# Designing a nanobody against a phage protein

The target is a phage protein: MQLTIKNKDLNTLYRVLDKIKITNMRANRGRAKLLAKVVDKINEYAKDETDLIDMYAAKDKDDKFVIDEHKNIKLADPAKLDELNDLLNELADEEIVIKGGEYSKRFIDFLNFLEECEDEFTSSEIILIDNILEQFEESKKGE

The starting nanobody, numbered sequentially like the target: QVQLQESGGGLVQPGGSLRLSCAASGTGLLVGLVGWYRQAPGKERELVASIRSSGSTEYAESVEGRFTISRDNVKNTLYLQMNSLKPEDTAMYYCRDLFRGSWGQGTQVTVSS

The predicted pose of the binder on its target:
């Protein structure tokens, strides 16, 4: 069992997983393992974004960021702002894969619970949940 | 656009402590390089503390040793722990992405003399 999620959706996924009320311990153990992997991906995304910004940022002699008159990080080359923004947007839209591996049964236990979950969600959370459940349905056909 | 909302300000006596929080709303980021700014009465906004996703921090000289910035990437929340507060720390405090953030409403910190 695996899930494909965009980097920009990882925080929303964390919030969904964190707020769902689960009394079924099998589903709860599935949630716990999925949460752990989501946390790892969030931290990886944060590092990748920082590395991109760091590559374009102006630095002083002490390797500190230079701040401009608008109180923003100064780019080493201001003409490259659009290039940096394109890379950041590409990173945000990048799809990452969360694999269950040895925990695939627990992921399935959680996803079965999620199909019948009665919690209240925002519109963005519902869109994410729908995407996840569509992937789960497709995985049942092949697995 | 990420919209940031500051909280945790208040009135405190000199030598007291406050912890400010900054929560992001909407899709995406409080990832990367973020920090706290402040604006004292009659002064320009100044960067007080910043933190990279690696955990590396930078501080203005005026607050070094007294203030601690931290971040929870998972909760998408930035914190500023302020200890040993002085009357000159009185200001409106803002959190912001240092690359392309916008200004929020801020949270007022007032240190009574």
């Amino acid at each position: 069992m695996q899930l494909t999620i965009k980097n920009k959706d990882l925080n929303t996924l964390y919030r969904v997983l964190d707020k769902i009320k689960i009394t079924n311990m099998r589903a709860n153990r599935g949630r716990a393992k999925l949460l752990a992997k989501v946390v790892d991906k969030i931290n990886e995304y944060a590092k990748d974004e920082t590395d991109l910004i760091d590559m374009y940022a102006a630095k002083d002699k002490d390797d500190k960021f230079v701040i401009d008159e608008h109180k923003n990080i100064k780019l080493a080359d201001p003409a490259k702002l659009d290039e940096l923004n394109d890379l950041l947007n590409e990173l945000a839209d990048e799809e990452i894969v969360i694999k269950g591996g040895e925990y695939s049964k627990r992921f399935i236990d959680f996803l079965n619970f999620l199909e019948e979950c009665e919690d209240e969600f925002t519109s963005s959370e519902i869109i994410l949940i729908d995407n996840i459940l569509e992937q789960f349905e497709e995985s049942k056909k092949g697995e | 656009q990420v919209q940031l909302q500051e909280s945790g300000g208040g009135l405190v006596q000199p030598g007291g402590s406050l912890r400010l929080s900054c929560a992001a709303s909407g899709t995406g980021l409080l990832v990367g390089l973020v920090g706290w700014y402040r604006q004292a009465p009659g002064k320009e906004r100044e960067l007080v503390a910043s933190i990279r996703s690696s955990g590396s921090t930078e501080y203005a000289e005026s607050v070094e040793g007294r203030f601690t910035i931290s971040r929870d990437n998972v909760k998408n929340t930035l914190y500023l722990q302020m200890n040993s507060l002085k009357p000159e720390d009185t200001a409106m405090y803002y959190c912001r992405d240092l690359f392309r953030g916008s200004w929020g409403q801020g949270t007022q910190v007032t240190v009574s003399s």

All structures and binding effects here come from computation, and none has been measured.

## Design 1: L to K at position 29, L to V at position 98

With these substitutions, the complex is predicted to weaken. The binder's L98, in CDR3, packs against the target's I73 and shares a backbone hydrogen bond with it, while L29 in CDR1 has no stable contact. The new design cannot be docked with confidence, so the contacts do not show which change is responsible. The starting sequence remains the current lead.

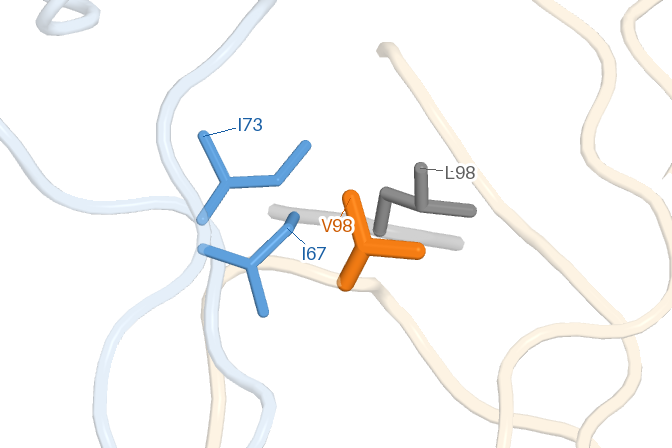
L to V at position 98 near the target's I67 and I73, with the old side chain in gray, the new one in orange and target residues in blue. Dashes in these pictures mark polar contacts in a single prediction; only those that persist from model to model count as bonds in the text.

## Design 2: V to I at position 31, L to S at position 98

With this pair in place, the modelled binder plausibly binds better. In CDR1, V31 rests on the target's A46, whereas I31 reaches E49 and I53. S98 keeps the backbone hydrogen bond to the target's I73 and adds a hydrogen bond to the backbone of K71.

The whole pose shifts. The binder's L29 settles onto the target's A46, while framework residues Y37, E44 and R45 lose their polar links to the target's K71. Neither substitution can be credited alone, and both pass into the current lead.

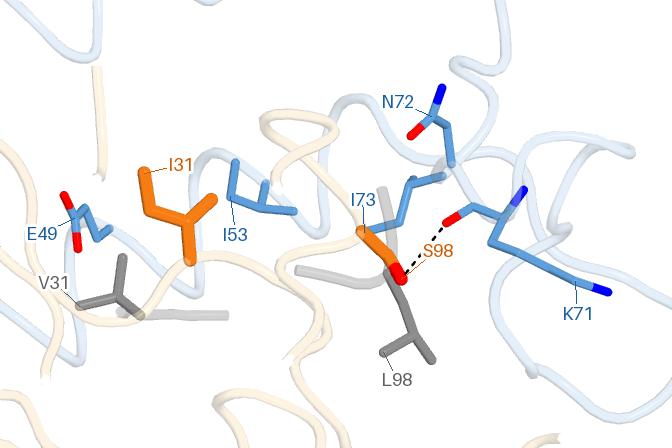
V to I at position 31 and L to S at position 98 with the target's E49, I53, K71, N72 and I73, the old binder overlaid on the new pose.

## Design 3: S to G at position 98

In the prediction, this substitution appears to compromise binding severely. Serine hydrogen-bonds to the target's backbone at K71 and I73, but glycine yields no reliable pose. Losing the hydroxyl and loosening the loop may both contribute. S98 stays.

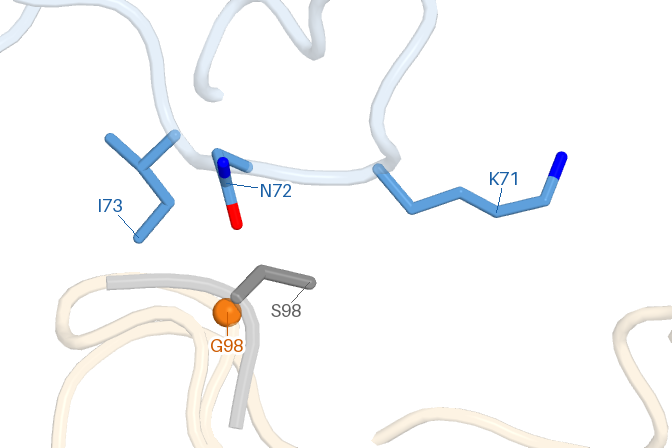
S to G at position 98 near the target's K71, N72 and I73.

## Design 4: G to R at position 32, R to Y at position 96, F to Y at position 99

These substitutions greatly weaken predicted binding. In the current lead, G32 grazes the target's I53, F65 and I73, R96 hydrogen-bonds to H70, K71 and N72, and F99 sits against I53, L84 and L88.

No trustworthy pose emerges afterwards. A bulky charge at 32 or a hydroxyl at 99 could be costly among such greasy neighbours, as could losing the arginine at 96. None of the three is kept.

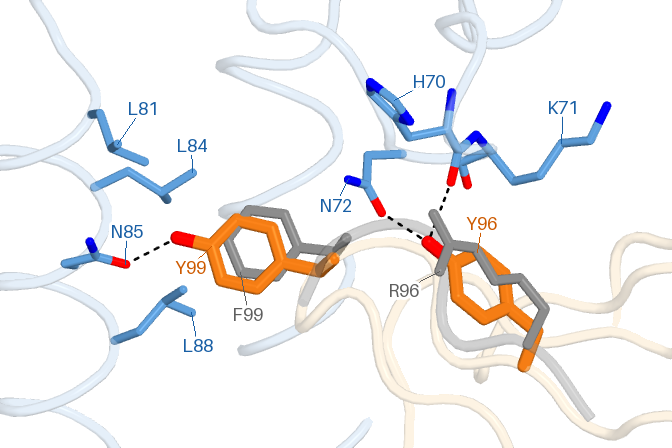
F to Y at position 99 and R to Y at position 96 with the target's H70, K71, N72, L81, L84, N85 and L88.

## Design 5: S to N at position 98

Owing to this substitution, the modelled complex weakens. Asparagine bonds to the target's K71 and I73 just as serine does, and the binder's I31 even gains contact with the target's T50. The contacts do not explain the drop, though the larger amide may fit less comfortably. Serine is retained.

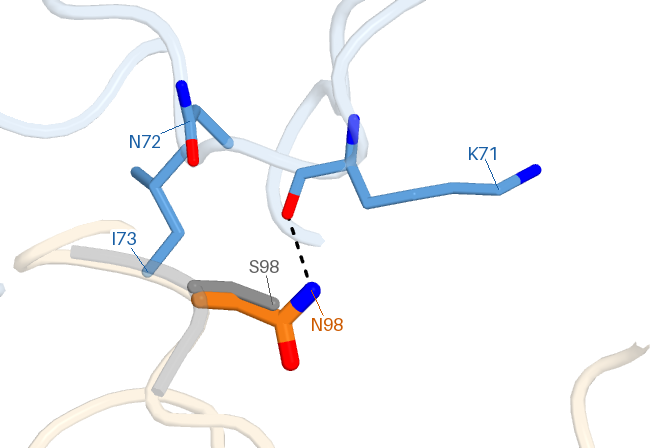
S to N at position 98 beside the target's K71, N72 and I73.

## Design 6: E to Q at position 58

With glutamine in place, predicted binding is about the same. This CDR2 residue only brushes the target's K64 in either form, which suggests that its charge contributes little. The current lead keeps E58.

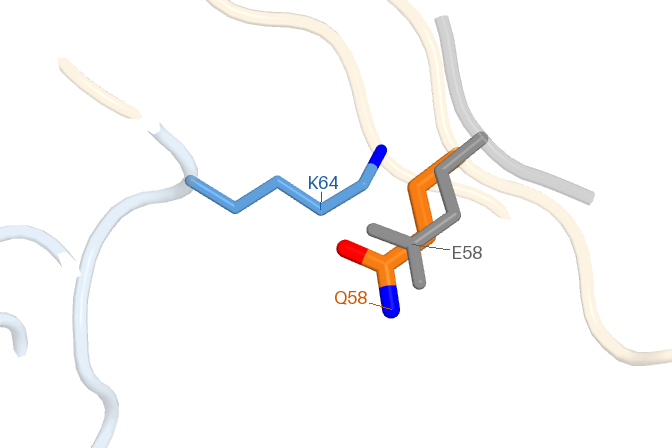
E to Q at position 58 beside the target's K64.

## Design 7: R to H at position 52, R to K at position 96, G to A at position 101

In the model, this trio appears to boost binding greatly. In CDR2, H52 still packs on the target's F65 but gives up arginine's salt bridge to D54 and hydrogen bond to the D63 backbone. K96 keeps its contacts with the target's K71 and N72 while losing the hydrogen bonds to the H70 and K71 backbone. Position 101 skims N72 before and after.

Contacts are mostly lost, so they do not account for the gain, and no substitution can be singled out. All three join the current lead.

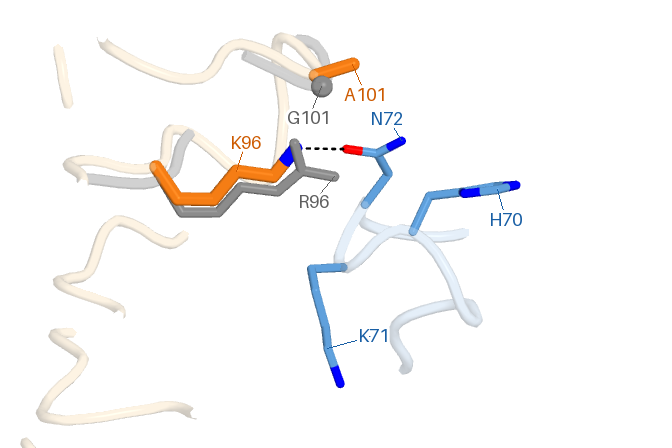
R to K at position 96 and G to A at position 101 with the target's H70, K71 and N72.

## Design 8: L to Y at position 29, R to A at position 100, A to G at position 101

These substitutions weaken predicted binding. L29 packs on the target's Y45 and A46, and its backbone hydrogen-bonds to E49. Tyrosine keeps Y45 but trades the others for N11 and I42, while the binder's framework residues N73 and V74 lose contacts with those same two residues, as if displaced.

In CDR3, A100 cannot replace arginine's salt bridge to the target's E49, and position 101 remains marginal. The current lead is unchanged.

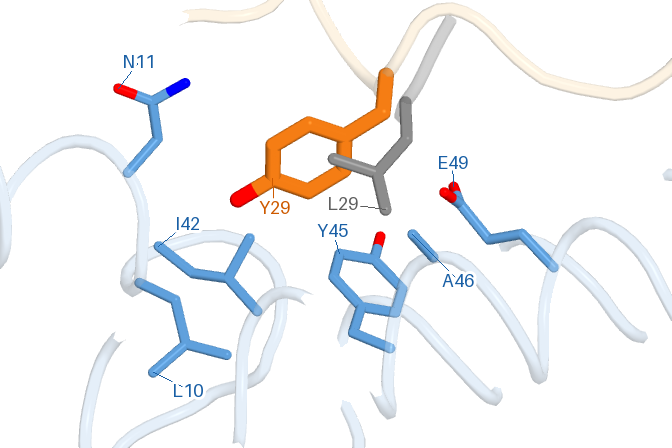
L to Y at position 29 among the target's L10, N11, I42, Y45, A46 and E49.

## Design 9: L to E at position 29, S to T at position 53, R to Y at position 100

With these three changes, the complex is predicted to weaken sharply. E29 keeps leucine's contact with the target's Y45 but brings a negative charge close to E49. Y100 finds no stable partner, so the salt bridge to E49 goes too. In CDR2, T53 hydrogen-bonds to the target's T50, where serine bonds to D54.

Charge repulsion is a plausible culprit, though it is not tested alone. The design is set aside.

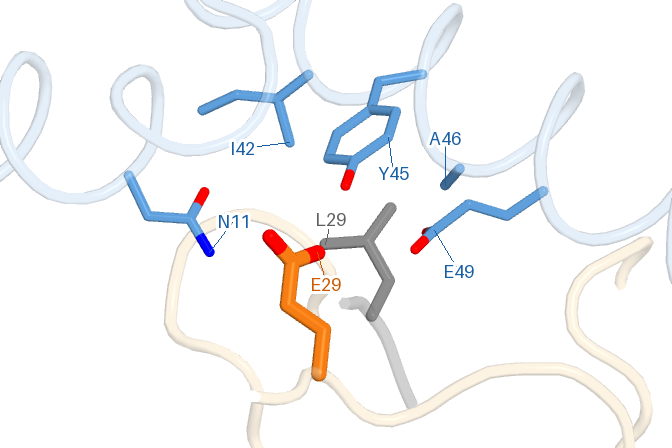
L to E at position 29 among the target's N11, I42, Y45, A46 and E49.

## Design 10: G to F at position 28

With phenylalanine in place, the modelled binder binds about as well as before. Glycine in this CDR1 position only grazes the target's Y45 and E49, whereas the ring packs on E49, L88 and N89. There is evidently room for it, but the added contact brings no clear benefit, and G28 stays.

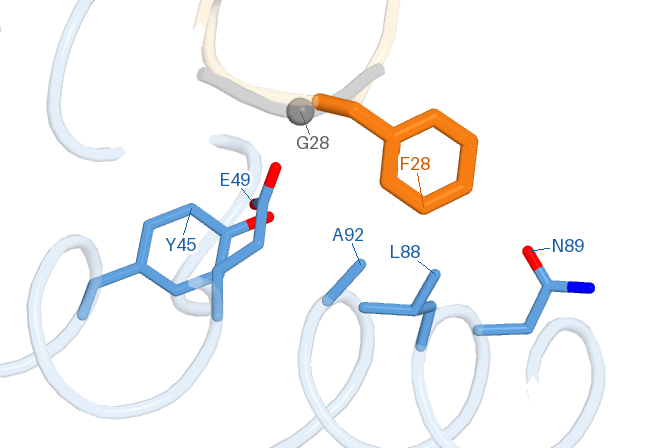
G to F at position 28 with the target's Y45, E49, L88, N89 and A92.

## Design 11: R to Y at position 100

In the prediction, this substitution appears to boost binding. Tyrosine replaces the salt bridge to the target's E49 with a hydrogen bond, and the binder's L29 now packs on E49 too. A neutral, more rigid partner may suit this glutamate better. The same tyrosine has no stable contact in design 9, so its neighbours seem to matter. Y100 enters the current lead.

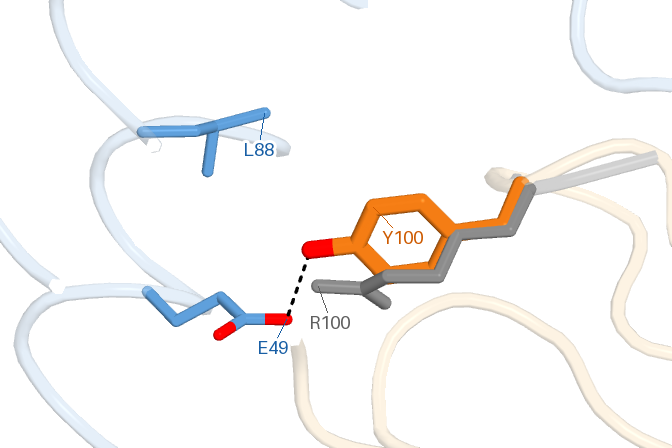
R to Y at position 100 with the target's E49 and L88.

## Design 12: F to G at position 99

This substitution weakens predicted binding. F99 covers a hydrophobic patch formed by the target's I53, I73, L84 and L88, while glycine hardly reaches even I73. The binder's Y100 picks up contact with L88, apparently too little to make up for the missing ring. F99 is kept.

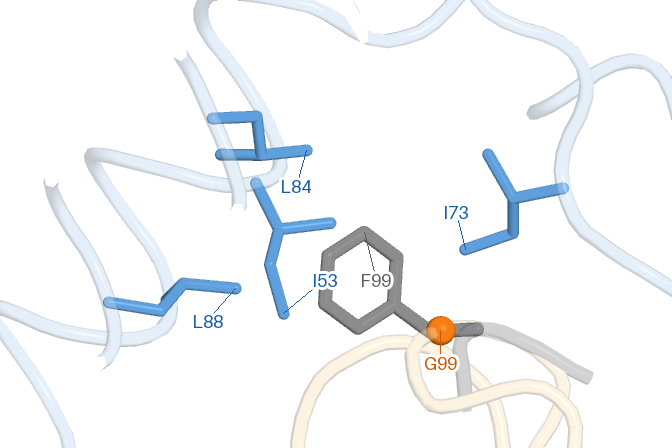
F to G at position 99 with the target's I53, I73, L84 and L88.

## Design 13: I to V at position 31

Owing to this return to the starting residue, the modelled complex strengthens. Valine keeps isoleucine's contacts with the target's A46 and E49 and adds T50. The binder's S53 also gains a hydrogen bond to the target's D54 and packing on F65.

The shorter side chain may let the loops sit more snugly against the helix. This also hints that serine at 98 drives the gain in design 2, although the surroundings have since changed. This design becomes the current lead.

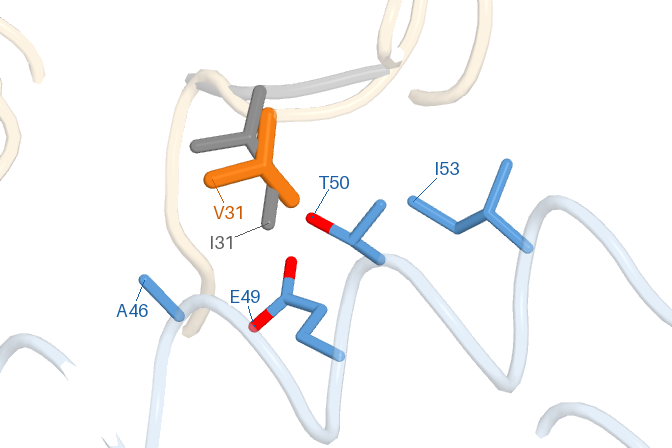
I to V at position 31 with the target's A46, E49, T50 and I53.

## Design 14: G to S at position 28

With serine in place, the binder is predicted to bind far worse. Glycine's light touch on the target's Y45 and E49 disappears, and the binder's V31 loses the target's T50. These small changes hardly explain so large a drop, and size is an unlikely cause because phenylalanine is tolerated in design 10. Glycine remains.

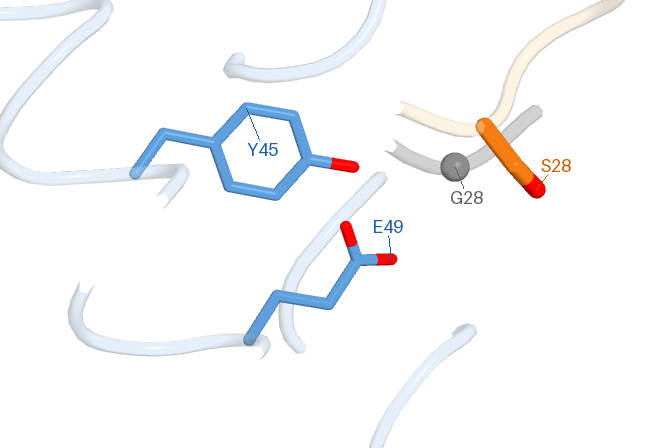
G to S at position 28 near the target's Y45 and E49.

## Design 15: L to T at position 29

In the model, this substitution appears to compromise binding badly. Threonine adds a hydrogen bond to the target's E49 and stays on Y45, but loses leucine's packing on A46. The binder's V31 and S53 also lose their links to the target's T50 and D54, respectively. Leucine's hydrophobic shape seems more valuable than the extra bond, and it stays.

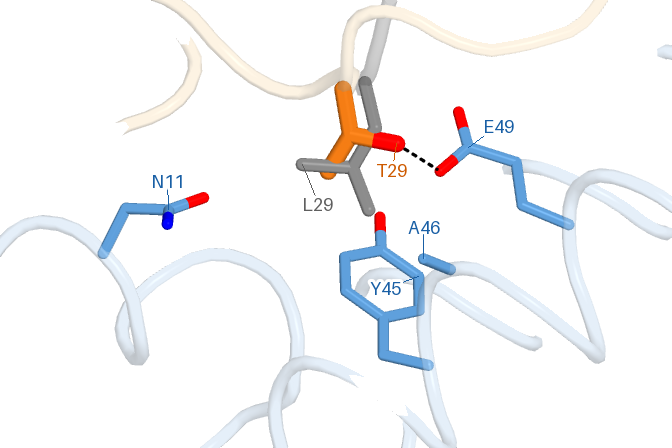
L to T at position 29 with the target's N11, Y45, A46 and E49.

## Design 16: V to T at position 31, S to Y at position 53, S to T at position 98

These substitutions greatly weaken predicted binding. The polar T31 only skims the target's E49 and T50, where valine packs against both and A46. Y53 rests on T50, abandoning serine's contacts with D54 and F65. T98 keeps the backbone bond to I73 but loses the bond to K71. Any of these losses could matter, and the current lead stands.

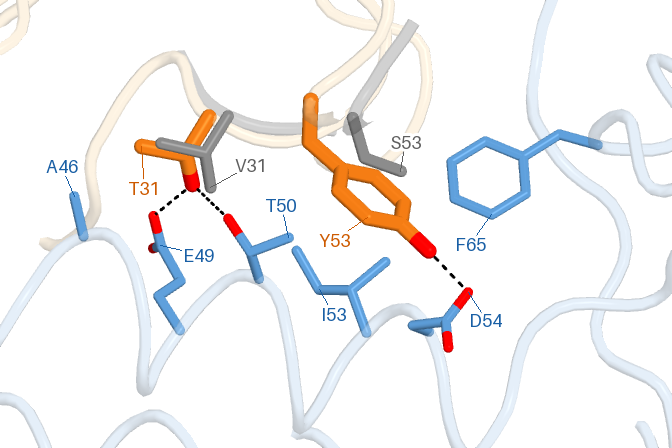
S to Y at position 53 and V to T at position 31 with the target's A46, E49, T50, I53, D54 and F65.

## Design 17: H to M at position 52

With this substitution, the complex is predicted to hold about as well as before. Methionine packs on the target's K64 and F65 just as histidine does, suggesting that filling this space matters more than the ring's chemistry. H52 is retained.

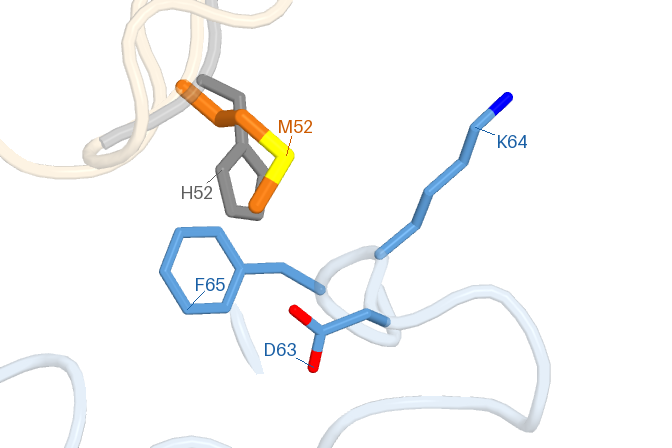
H to M at position 52 with the target's D63, K64 and F65.

## Design 18: S to L at position 98

With the original leucine back in place, the modelled binder binds far worse. Leucine packs on the target's I67, K71 and I73 and keeps the backbone bond to I73, but loses serine's hydrogen bond to K71. The binder's S53 also moves from the target's D54 and F65 to T50. Extra packing seems a poor trade for a small polar side chain, so S98 stays.

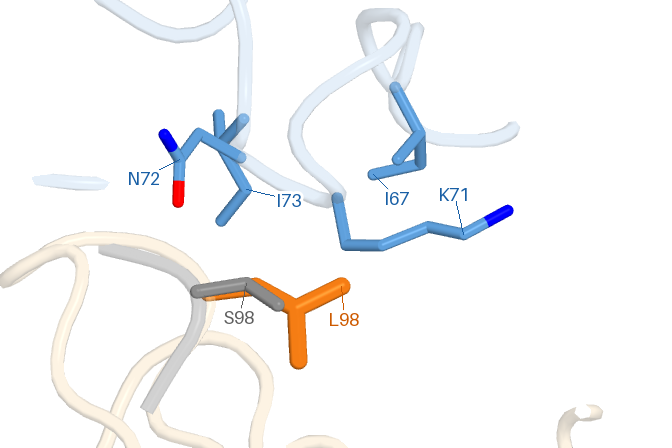
S to L at position 98 with the target's I67, K71, N72 and I73.

## The final design

The best overall is design 13: QVQLQESGGGLVQPGGSLRLSCAASGTGLLVGLVGWYRQAPGKERELVASIHSSGSTEYAESVEGRFTISRDNVKNTLYLQMNSLKPEDTAMYYCKDSFYASWGQGTQVTVSS

It differs from the start at H52, K96, S98, Y100 and A101. It is predicted to bind far better, with a confidently modelled interface.

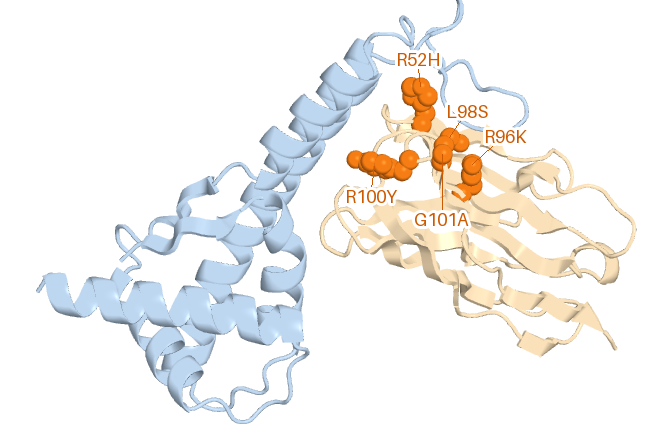
The whole final complex, with the target in pale blue, the binder in pale orange and side chains that differ from the start as orange spheres.

## What this target wants from a binder

Along the target's helix from Y45 to T50, the predictions favor aliphatic side chains in CDR1: leucine at 29 and the compact valine at 31. They also favor tyrosine at 100, hydrogen-bonded to the target's E49, and phenylalanine at 99 on the hydrophobic patch of I53, L84 and L88.

At the target's K71 to I73 loop, they favor serine at 98, which is small and can hydrogen-bond to the backbone. Lysine at 96 fits alongside, though its own contribution is not isolated. In CDR2, histidine or methionine at 52 covers the target's K64 and F65, while serine at 53 reaches D54. The binder's framework adds contacts that are never directly varied, with Y37 on the target's K71 and N73, V74 and K75 around the target's N11 and Y14.

The predictions disfavor serine at 28, threonine at 29, glycine at 99, and glycine, asparagine or leucine at 98. Combined substitutions also suggest keeping negative charge away from the target's E49. Throughout, added contacts alone are a poor guide to predicted binding.